Side-chain preferences of a minibinder against ribonuclease VapC

The starting design was a helical minibinder of 68 residues, modelled against ribonuclease VapC from Rhizobiaceae. All structures described here were computed, and every binding outcome was inferred from them rather than measured.

Target sequence: MPQRIYVDSNIFIYLIDGDDDTRRRALSALEEFDRQNANMFTSELTIAECTIAPIRDQRTDIVAAFHGLLEDPKIVELMAITRDTLGLAANMAARLRLKLPDAIHVATAETLSCGVFLTNDRGIRAPAGIEIRQI

Starting design: MRRRRIYLIVILLAALAARLPDDDDFRSEFREFADDMLERAEEDPEFTALSVLDAYEDFLRRRRRRHR

Backbone model:
């Protein structure tokens, strides 16, 4: 059965807008999971998190690149944030002491039964059954 | 088969293109580089986005030598 991998916002940021070292680490992780034929997921929250800086900098080319990446179902499945997701996220934020954006990502991953949460965030915590994979 | 391999290469090339200096010669050279990367990717299933990054470092190094 193919793995189900949740990809955090910072991975996409490194891929598009990272320096050489962080981009290489993000690509290496993504290519390893792609070689394993993994299903990859993220949240519509990721669109917001990735595009804030290029919107501020008036870099419409970079904004378009993030939309192209995140909205292409050949790359990643982009998940809507539902009331159920928000309810789970609030519970997780309280229980695991997560910032709300992190809790939304982890709740989305849990709802999708992702076994891996791919991130560069050293401080993120997840419920049992989700392995945090740092790049 | 790596179903995302070509798409990751295309995305990387677009990301690199977004950071090109405003220099018509550089942009023209990059287009040739990108075409070569896509051709290699079609010919070699082991050619990946990391391969493109390695090749891009060589492209920059060769360009700096030609423009000294």
């Amino acid at each position: 059965m193919p793995q189900r991998i949740y990809v955090d916002s910072n991975i996409f940021i490194y891929l598009i807008d990272g320096d050489d070292d962080t981009r290489r680490r993000a690509l290496s992780a993504l290519e390893e999971f792609d070689r394993q034929n993994a299903n990859m997921f993220t949240s519509e929250l990721t669109i917001a998190e990735c595009t804030i800086a290029p919107i501020r900098d008036q870099r419409t080319d970079i904004v378009a690149a993030f939309h192209g990446l995140l909205e292409d179902p050949k790359i990643v499945e982009l998940m809507a944030i539902t009331r159920d997701t928000l309810g789970l996220a609030a519970n997780m934020a309280a229980r695991l002491r997560l910032k709300l954006p992190d809790a939304i990502h982890v709740a989305t991953a849990e709802t999708l039964s992702c076994g891996v949460f791919l991130t560069n965030d050293r401080g993120i915590r997840a419920p049992a059954g989700i392995e945090i994979r740092q790049i | 088969m790596r179903r995302r391999r070509i798409y990751l290469i295309v995305i990387l090339l677009a990301a690199l293109a977004a950071r090109l200096p405003d220099d018509d010669d550089f942009r023209s050279e990059f287009r040739e580089f990108a075409d070569d990367m896509l051709e290699r990717a079609e010919e070699d299933p082991e050619f990946t986005a990391l391969s493109v990054l390695d090749a891009y470092e060589d492209f920059l190094r060769r360009r700096r030598r030609r423009h000294r």

The binder rested on the target through its first and third helices. On the first, Arg4 formed a salt bridge with target Asp34, while Tyr7, Ile11, Leu12 and Ala15 covered a largely nonpolar surface that included target Ile75, Leu69, Leu27 and Ile16. Further along, binder Arg19 paired with target Asp17. On the third helix, Ala49, Leu50 and Leu53 lay along the target helix bearing Arg23 to Glu31, and binder Asp54 and Glu57 both formed salt bridges with target Arg24. This design served as the first lead.

1. R3E appeared to impair predicted binding to the target. In the binder's N-terminal loop, Arg3 had hydrogen-bonded to target Asn39, whereas Glu3 formed a salt bridge with target Lys74. Binder Arg4 also lost its backbone hydrogen bond to target Asp34, and binder Leu12 came away from target Leu27. The new charge pair probably did not repay these losses.

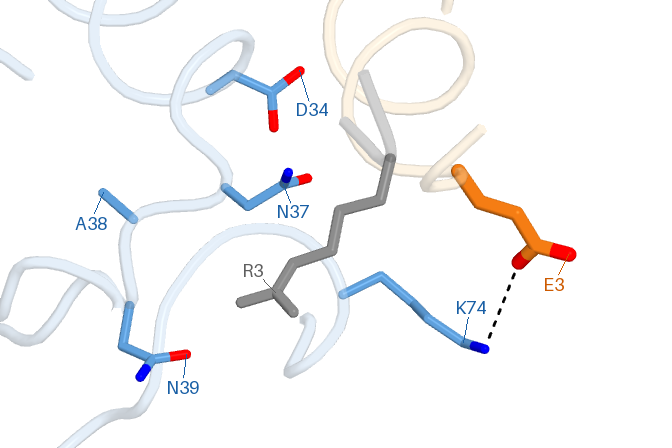
The R3E edit, with the old side chain in gray, the new one in orange, and target Asp34, Asn37, Ala38, Asn39 and Lys74 in blue. In every panel, a dashed line is a polar contact in that particular model; the text counts only contacts that most of the models share.

2. Computed affinity after D25Q was essentially unchanged. Position 25 lay on the binder's second helix, where neither aspartate nor glutamine made a lasting contact with the target, so its charge seemed to matter little. The starting design remained the current lead.

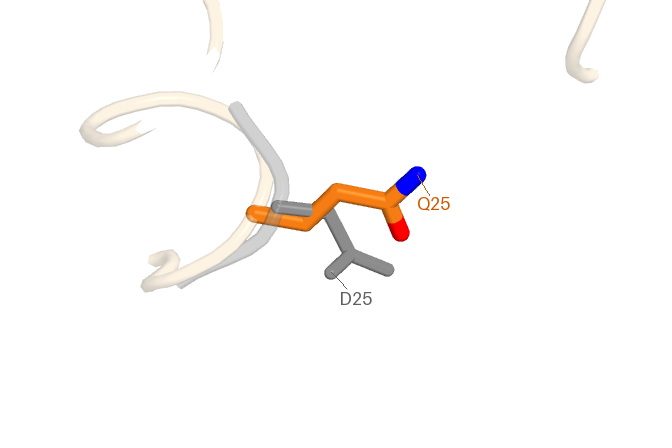
The D25Q edit, with no target residue near enough to be drawn.

3. When L8M was introduced into the current lead, modelled binding was greatly weakened. Leu8, on the binder's first helix, had only grazed target Leu15 and Glu31. Methionine settled against that leucine, but binder Arg2 left target Arg35, and hydrogen bonds from binder Arg3 to target Asn39 and from the binder's Arg4 backbone to target Asp34 disappeared. The longer side chain may have gained its contact by displacing the N-terminus.

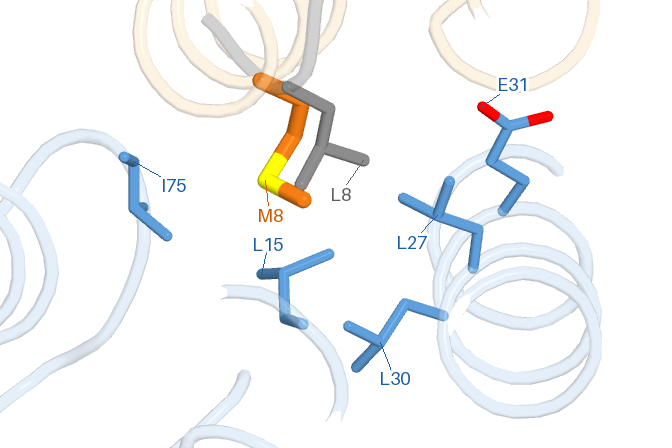
The L8M edit among target Leu15, Leu27, Leu30, Glu31 and Ile75.

4. Under L16Y and L53W together, predicted binding was far worse. On the binder's first helix, Tyr16 only brushed target Arg23, as leucine had. On the third, Trp53 kept contact with target Arg23 and Arg24 but met target Asp20 in place of Leu27. Trading a hydrophobic partner for an acidic one could have been costly, although this round did not separate the edits.

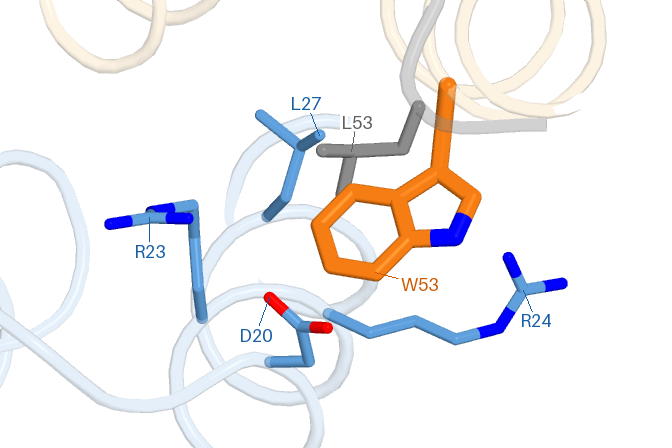
The L53W edit beside target Asp20, Arg23, Arg24 and Leu27.

5. R2Y combined with Y7F appeared to impair modelled binding. Binder Arg2 had lain against target Arg35 despite their like charges, and Tyr2 found no stable partner. Binder Phe7 lacked the tyrosine hydroxyl but still rested on target Lys74 and Ile75. The lost loop contact was the more visible change, but either edit could have been responsible.

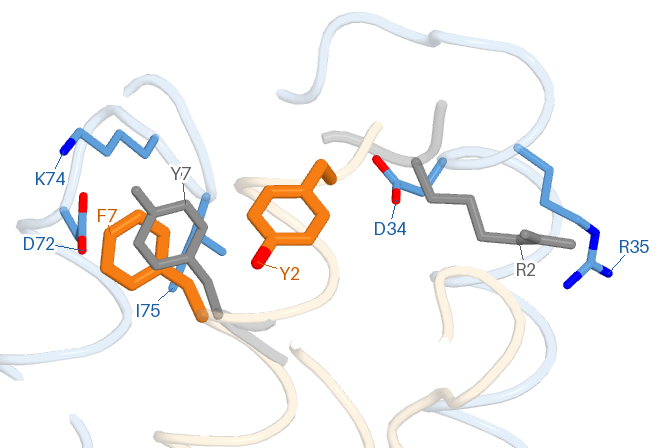
The Y7F and R2Y edits with target Asp34, Arg35, Asp72, Lys74 and Ile75.

6. Predicted affinity after L53I was sharply reduced. Binder Ile53 touched target Arg23, Arg24 and Leu27 just as leucine had, and binder Ala18 gained a contact with target Asp61, so the contacts did not explain the result. Isoleucine branches closer to the backbone and may have fitted this helical site less well.

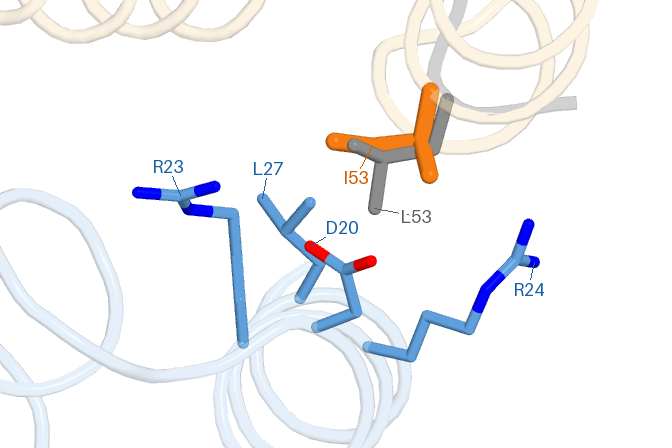
The L53I edit beside target Asp20, Arg23, Arg24 and Leu27.

7. When R2S and R4H were introduced together, computed binding was much weakened. Binder Ser2 exchanged the contact with target Arg35 for a hydrogen bond to target Asp34. Binder Arg4 had combined its salt bridge with packing against target Met40 and hydrogen bonds to the target backbone at Ala38 and Ile75. Histidine lost these, although it hydrogen-bonded to target Asp34 and the backbone of Lys74. Binder Tyr7 also gained a bond to that lysine, while binder Ile11 left target Ile75. A shorter, mostly neutral side chain was plausibly a poor substitute for arginine, but its effect was not isolated.

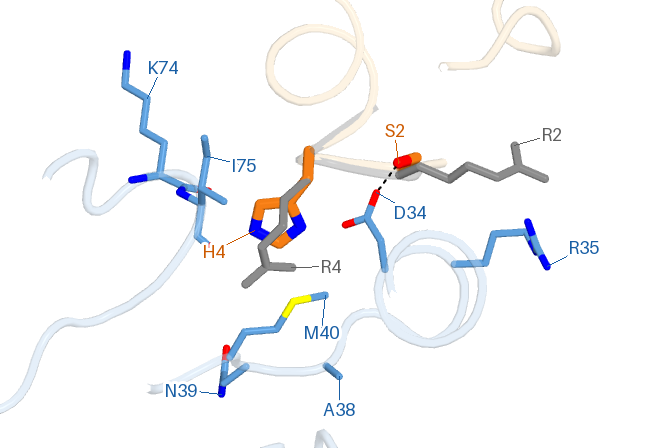
The R4H and R2S edits with target residues including Asp34, Arg35, Ala38, Met40, Lys74 and Ile75.

8. Under R4F and L53I, binding was expected to be far worse. Binder Phe4 replaced the polar bonds of arginine with nonpolar contacts to target Leu30, Met40, Leu69 and Ile75, while binder Ile53 kept the partners of leucine. Contacts shifted along the first helix, with binder Leu8 reaching target Leu30 and binder Ile11 exchanging target Ile75 for Ala65. Since L53I had been very damaging alone, the cost of phenylalanine could not be judged.

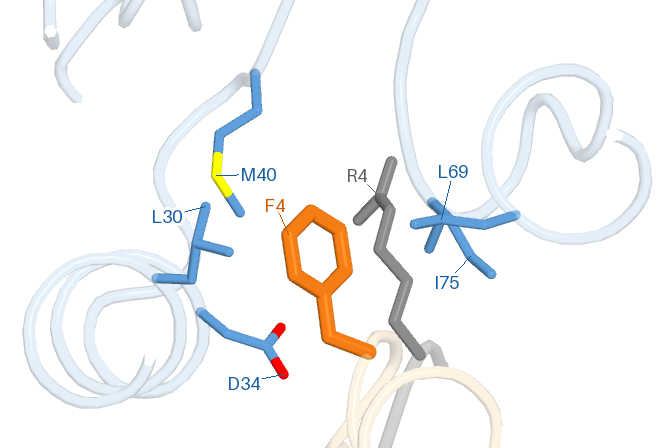
The R4F edit, with the old binder laid onto the new pose, among target Leu30, Asp34, Met40, Leu69 and Ile75.

9. Y7H appeared to improve predicted binding. Binder His7 lay against target Lys74 and Ile75, as tyrosine had, so no new contact accounted for the gain. A smaller polar ring may have better suited the charged target loop carrying Asp72 and Lys74. The edit was carried forward, and this design became the current lead.

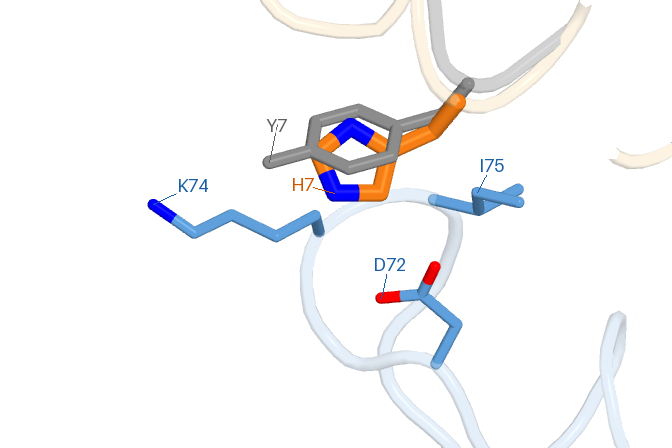
The Y7H edit beside target Asp72, Lys74 and Ile75.

10. Modelled affinity after L8P and L16F was greatly reduced. Binder Pro8 pressed against target Leu30, Glu31 and Asp34, while binder Phe16 lost the faint contact with target Arg23. Binder Arg5 gained a salt bridge to target Asp34, but binder Arg2 and Arg3 let go of target Arg35 and Asn39. Proline cannot donate a backbone hydrogen bond and may have distorted the first helix, though a contribution from L16F could not be excluded.

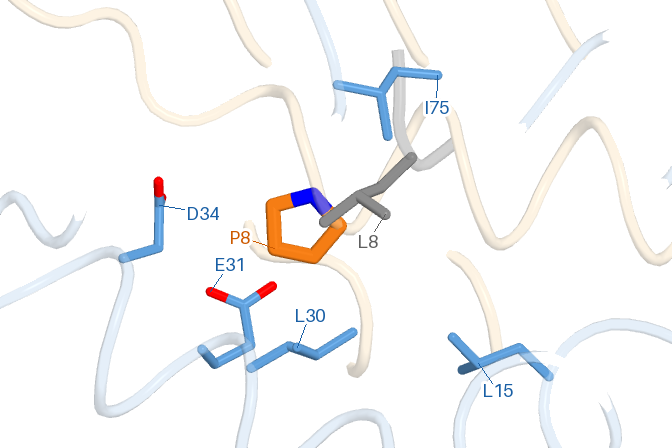
The L8P edit among target Leu15, Leu30, Glu31, Asp34 and Ile75.

11. When L50V was introduced into the current lead, predicted binding was left essentially unchanged. Binder Leu50 had spanned target Arg24, Leu27, Ser28 and Glu31. The shorter valine covered only target Leu27 and Ser28 but preserved the backbone hydrogen bond to Glu31, suggesting that the extra reach was dispensable. The current lead kept its leucine.

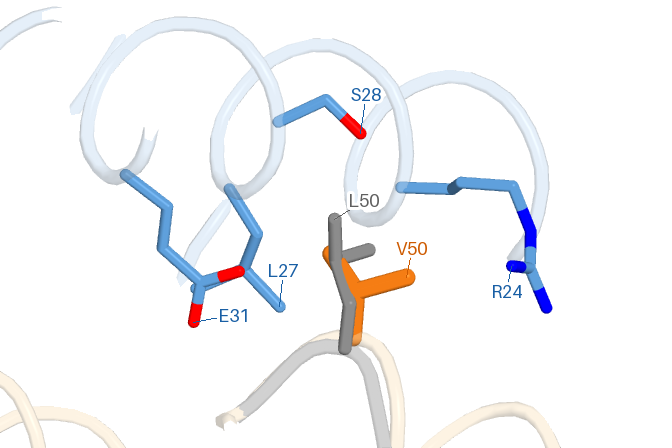
The L50V edit against target Arg24, Leu27, Ser28 and Glu31.

12. Under D54T, computed binding was largely unaffected. The salt bridge from binder Asp54 to target Arg24 became a hydrogen bond from threonine. A neutral polar partner apparently sufficed, perhaps because binder Glu57 still supplied a nearby negative charge. The edit was not retained.

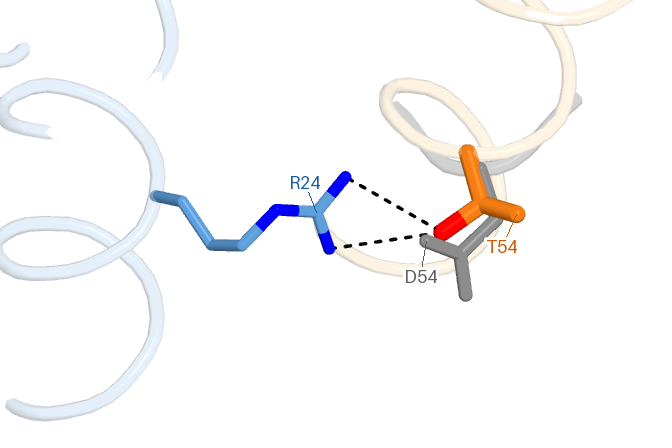
The D54T edit beside target Arg24.

13. L50F appeared to impair modelled binding. Binder Phe50 covered target Arg24, Leu27 and Ser28 but lost both its packing and its backbone hydrogen bond with target Glu31. Binder Thr48 also lost its bond to that glutamate, and binder Leu12 left target Leu27, although binder Ala18 reached target Ile62. The bulky ring probably pushed the start of the third helix away from the target.

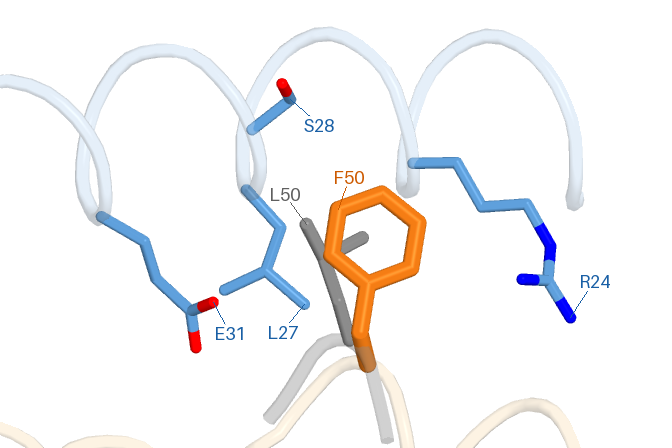
The L50F edit against target Arg24, Leu27, Ser28 and Glu31.

14. Predicted affinity after A49L was reduced. Binder Leu49 kept alanine's contact with target Leu27 and its backbone bond to target Glu31, and added packing against the latter. Binder His7 also engaged target Asp72, but binder Arg2 and Arg3 lost target Arg35 and Asn39. Extra bulk at this close approach may have tilted the binder at the expense of its N-terminal loop.

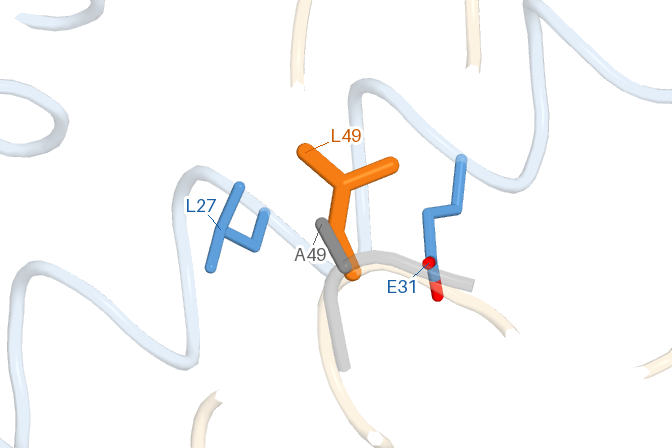
The A49L edit beside target Leu27 and Glu31.

15. When A15W was introduced into the current lead, modelled binding was severely weakened. Binder Ala15 had sat against target Ile16. Tryptophan kept that contact, hydrogen-bonded to the same residue's backbone and reached target Arg23. However, binder Leu12 lost target Arg23 and Leu27, and binder Arg4 lost its backbone bond to target Asp34. The indole seemed to act as a wedge beneath the first helix.

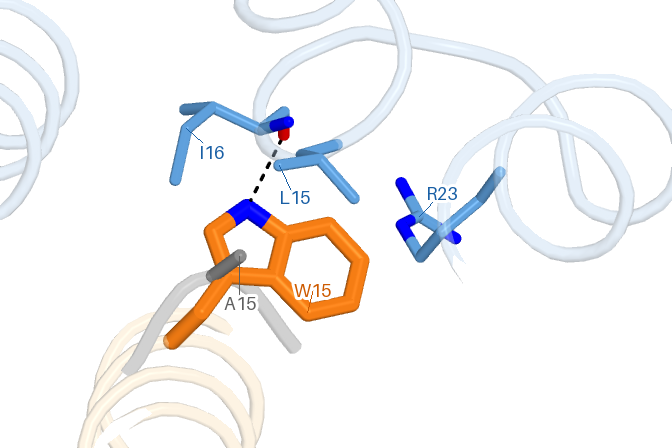
The A15W edit with target Leu15, Ile16 and Arg23.

16. Under R2Q and L50I, predicted binding was about the same. Binder Gln2 stayed against target Arg35 without the charge repulsion, but lost a backbone hydrogen bond that arginine made with target Asp34 in the current lead. Binder Ile50 retained target Arg24, Leu27 and Ser28 while losing Glu31. The edits may have been individually neutral or may have offset each other, and neither was kept.

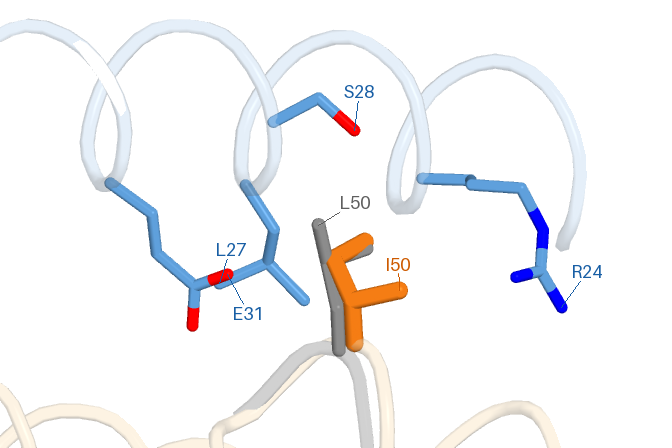
The L50I edit with target Arg24, Leu27, Ser28 and Glu31.

17. R19H together with L50V appeared to improve computed binding. Binder Arg19 had formed a salt bridge with target Asp17 but also lay close to the positive charge of target Arg23. Histidine hydrogen-bonded to the aspartate without that repulsion. Binder Val50 gave up target Arg24 while holding Leu27, Ser28 and Glu31. Because L50V alone had been neutral in the same lead, the gain probably came from R19H, by itself or in concert with valine. Both edits were carried into the current lead.

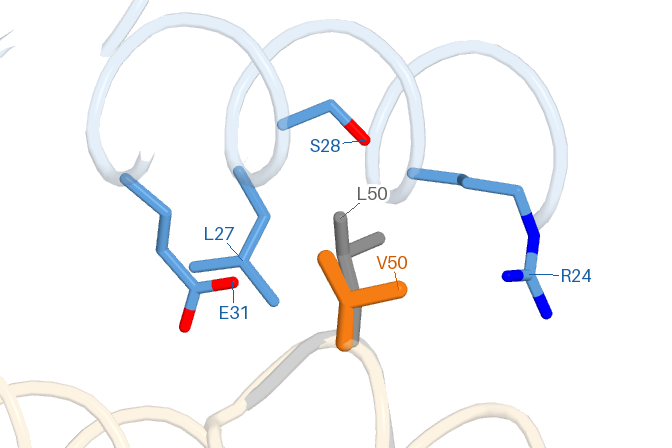
The L50V edit shown with target Arg24, Leu27, Ser28 and Glu31.

18. Expected affinity after A14Q and D54T was essentially unchanged. Position 14, on the binder's first helix, made no persistent target contact as either residue, and binder Thr54 again replaced the salt bridge to target Arg24 with a hydrogen bond. Binder Arg4 lost a bond to the backbone of target Lys74, and binder Leu53 left target Leu27, without evident net cost. Neither edit was retained.

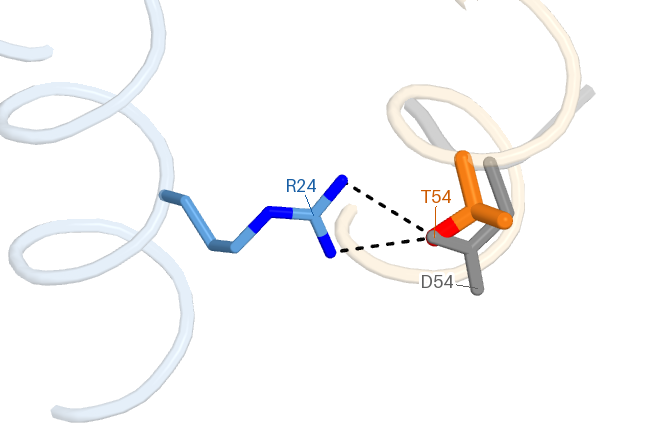
The D54T edit shown with target Arg24.

The best design overall came from round 17 and carried Y7H, R19H and L50V. It was predicted to bind far better than the starting design, and its interface was modelled with confidence.

Final design: MRRRRIHLIVILLAALAAHLPDDDDFRSEFREFADDMLERAEEDPEFTAVSVLDAYEDFLRRRRRRHR

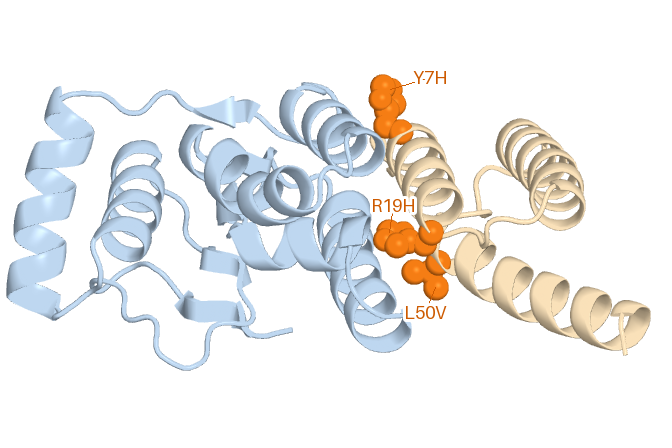
The whole final complex, with the target in pale blue, the binder in pale orange, and side chains that differ from the start as orange spheres.

Taken together, the predictions favored two closely seated helices with modest nonpolar side chains in the middle of the interface and polar anchors at its edges. On the binder's first helix, arginine at position 4 tied target Asp34 to the neighbouring target backbone, although its replacements were only tested alongside other edits. Histidine was favored at position 7, where it finally hydrogen-bonded to target Asp72, and apparently at position 19, where it could engage target Asp17 without repelling Arg23. Between them, binder Leu8, Ile11, Leu12 and Ala15 supplied the packing.

Along the binder's third helix, the predictions favored alanine at 49, a medium or small aliphatic residue at 50 and leucine at 53, all gathered around target Leu27. Binder Thr48 and the adjoining backbone held target Glu31, while binder Asp54 and Glu57 met target Arg24, with threonine tolerated at 54. The models disfavored bulky replacements at binder positions 15, 49 and 50, methionine and probably proline at 8, isoleucine at 53 and glutamate at 3. A new local contact was generally a poor trade when it loosened the binder's N-terminal hydrogen bonds or drew its Leu12 away from the target.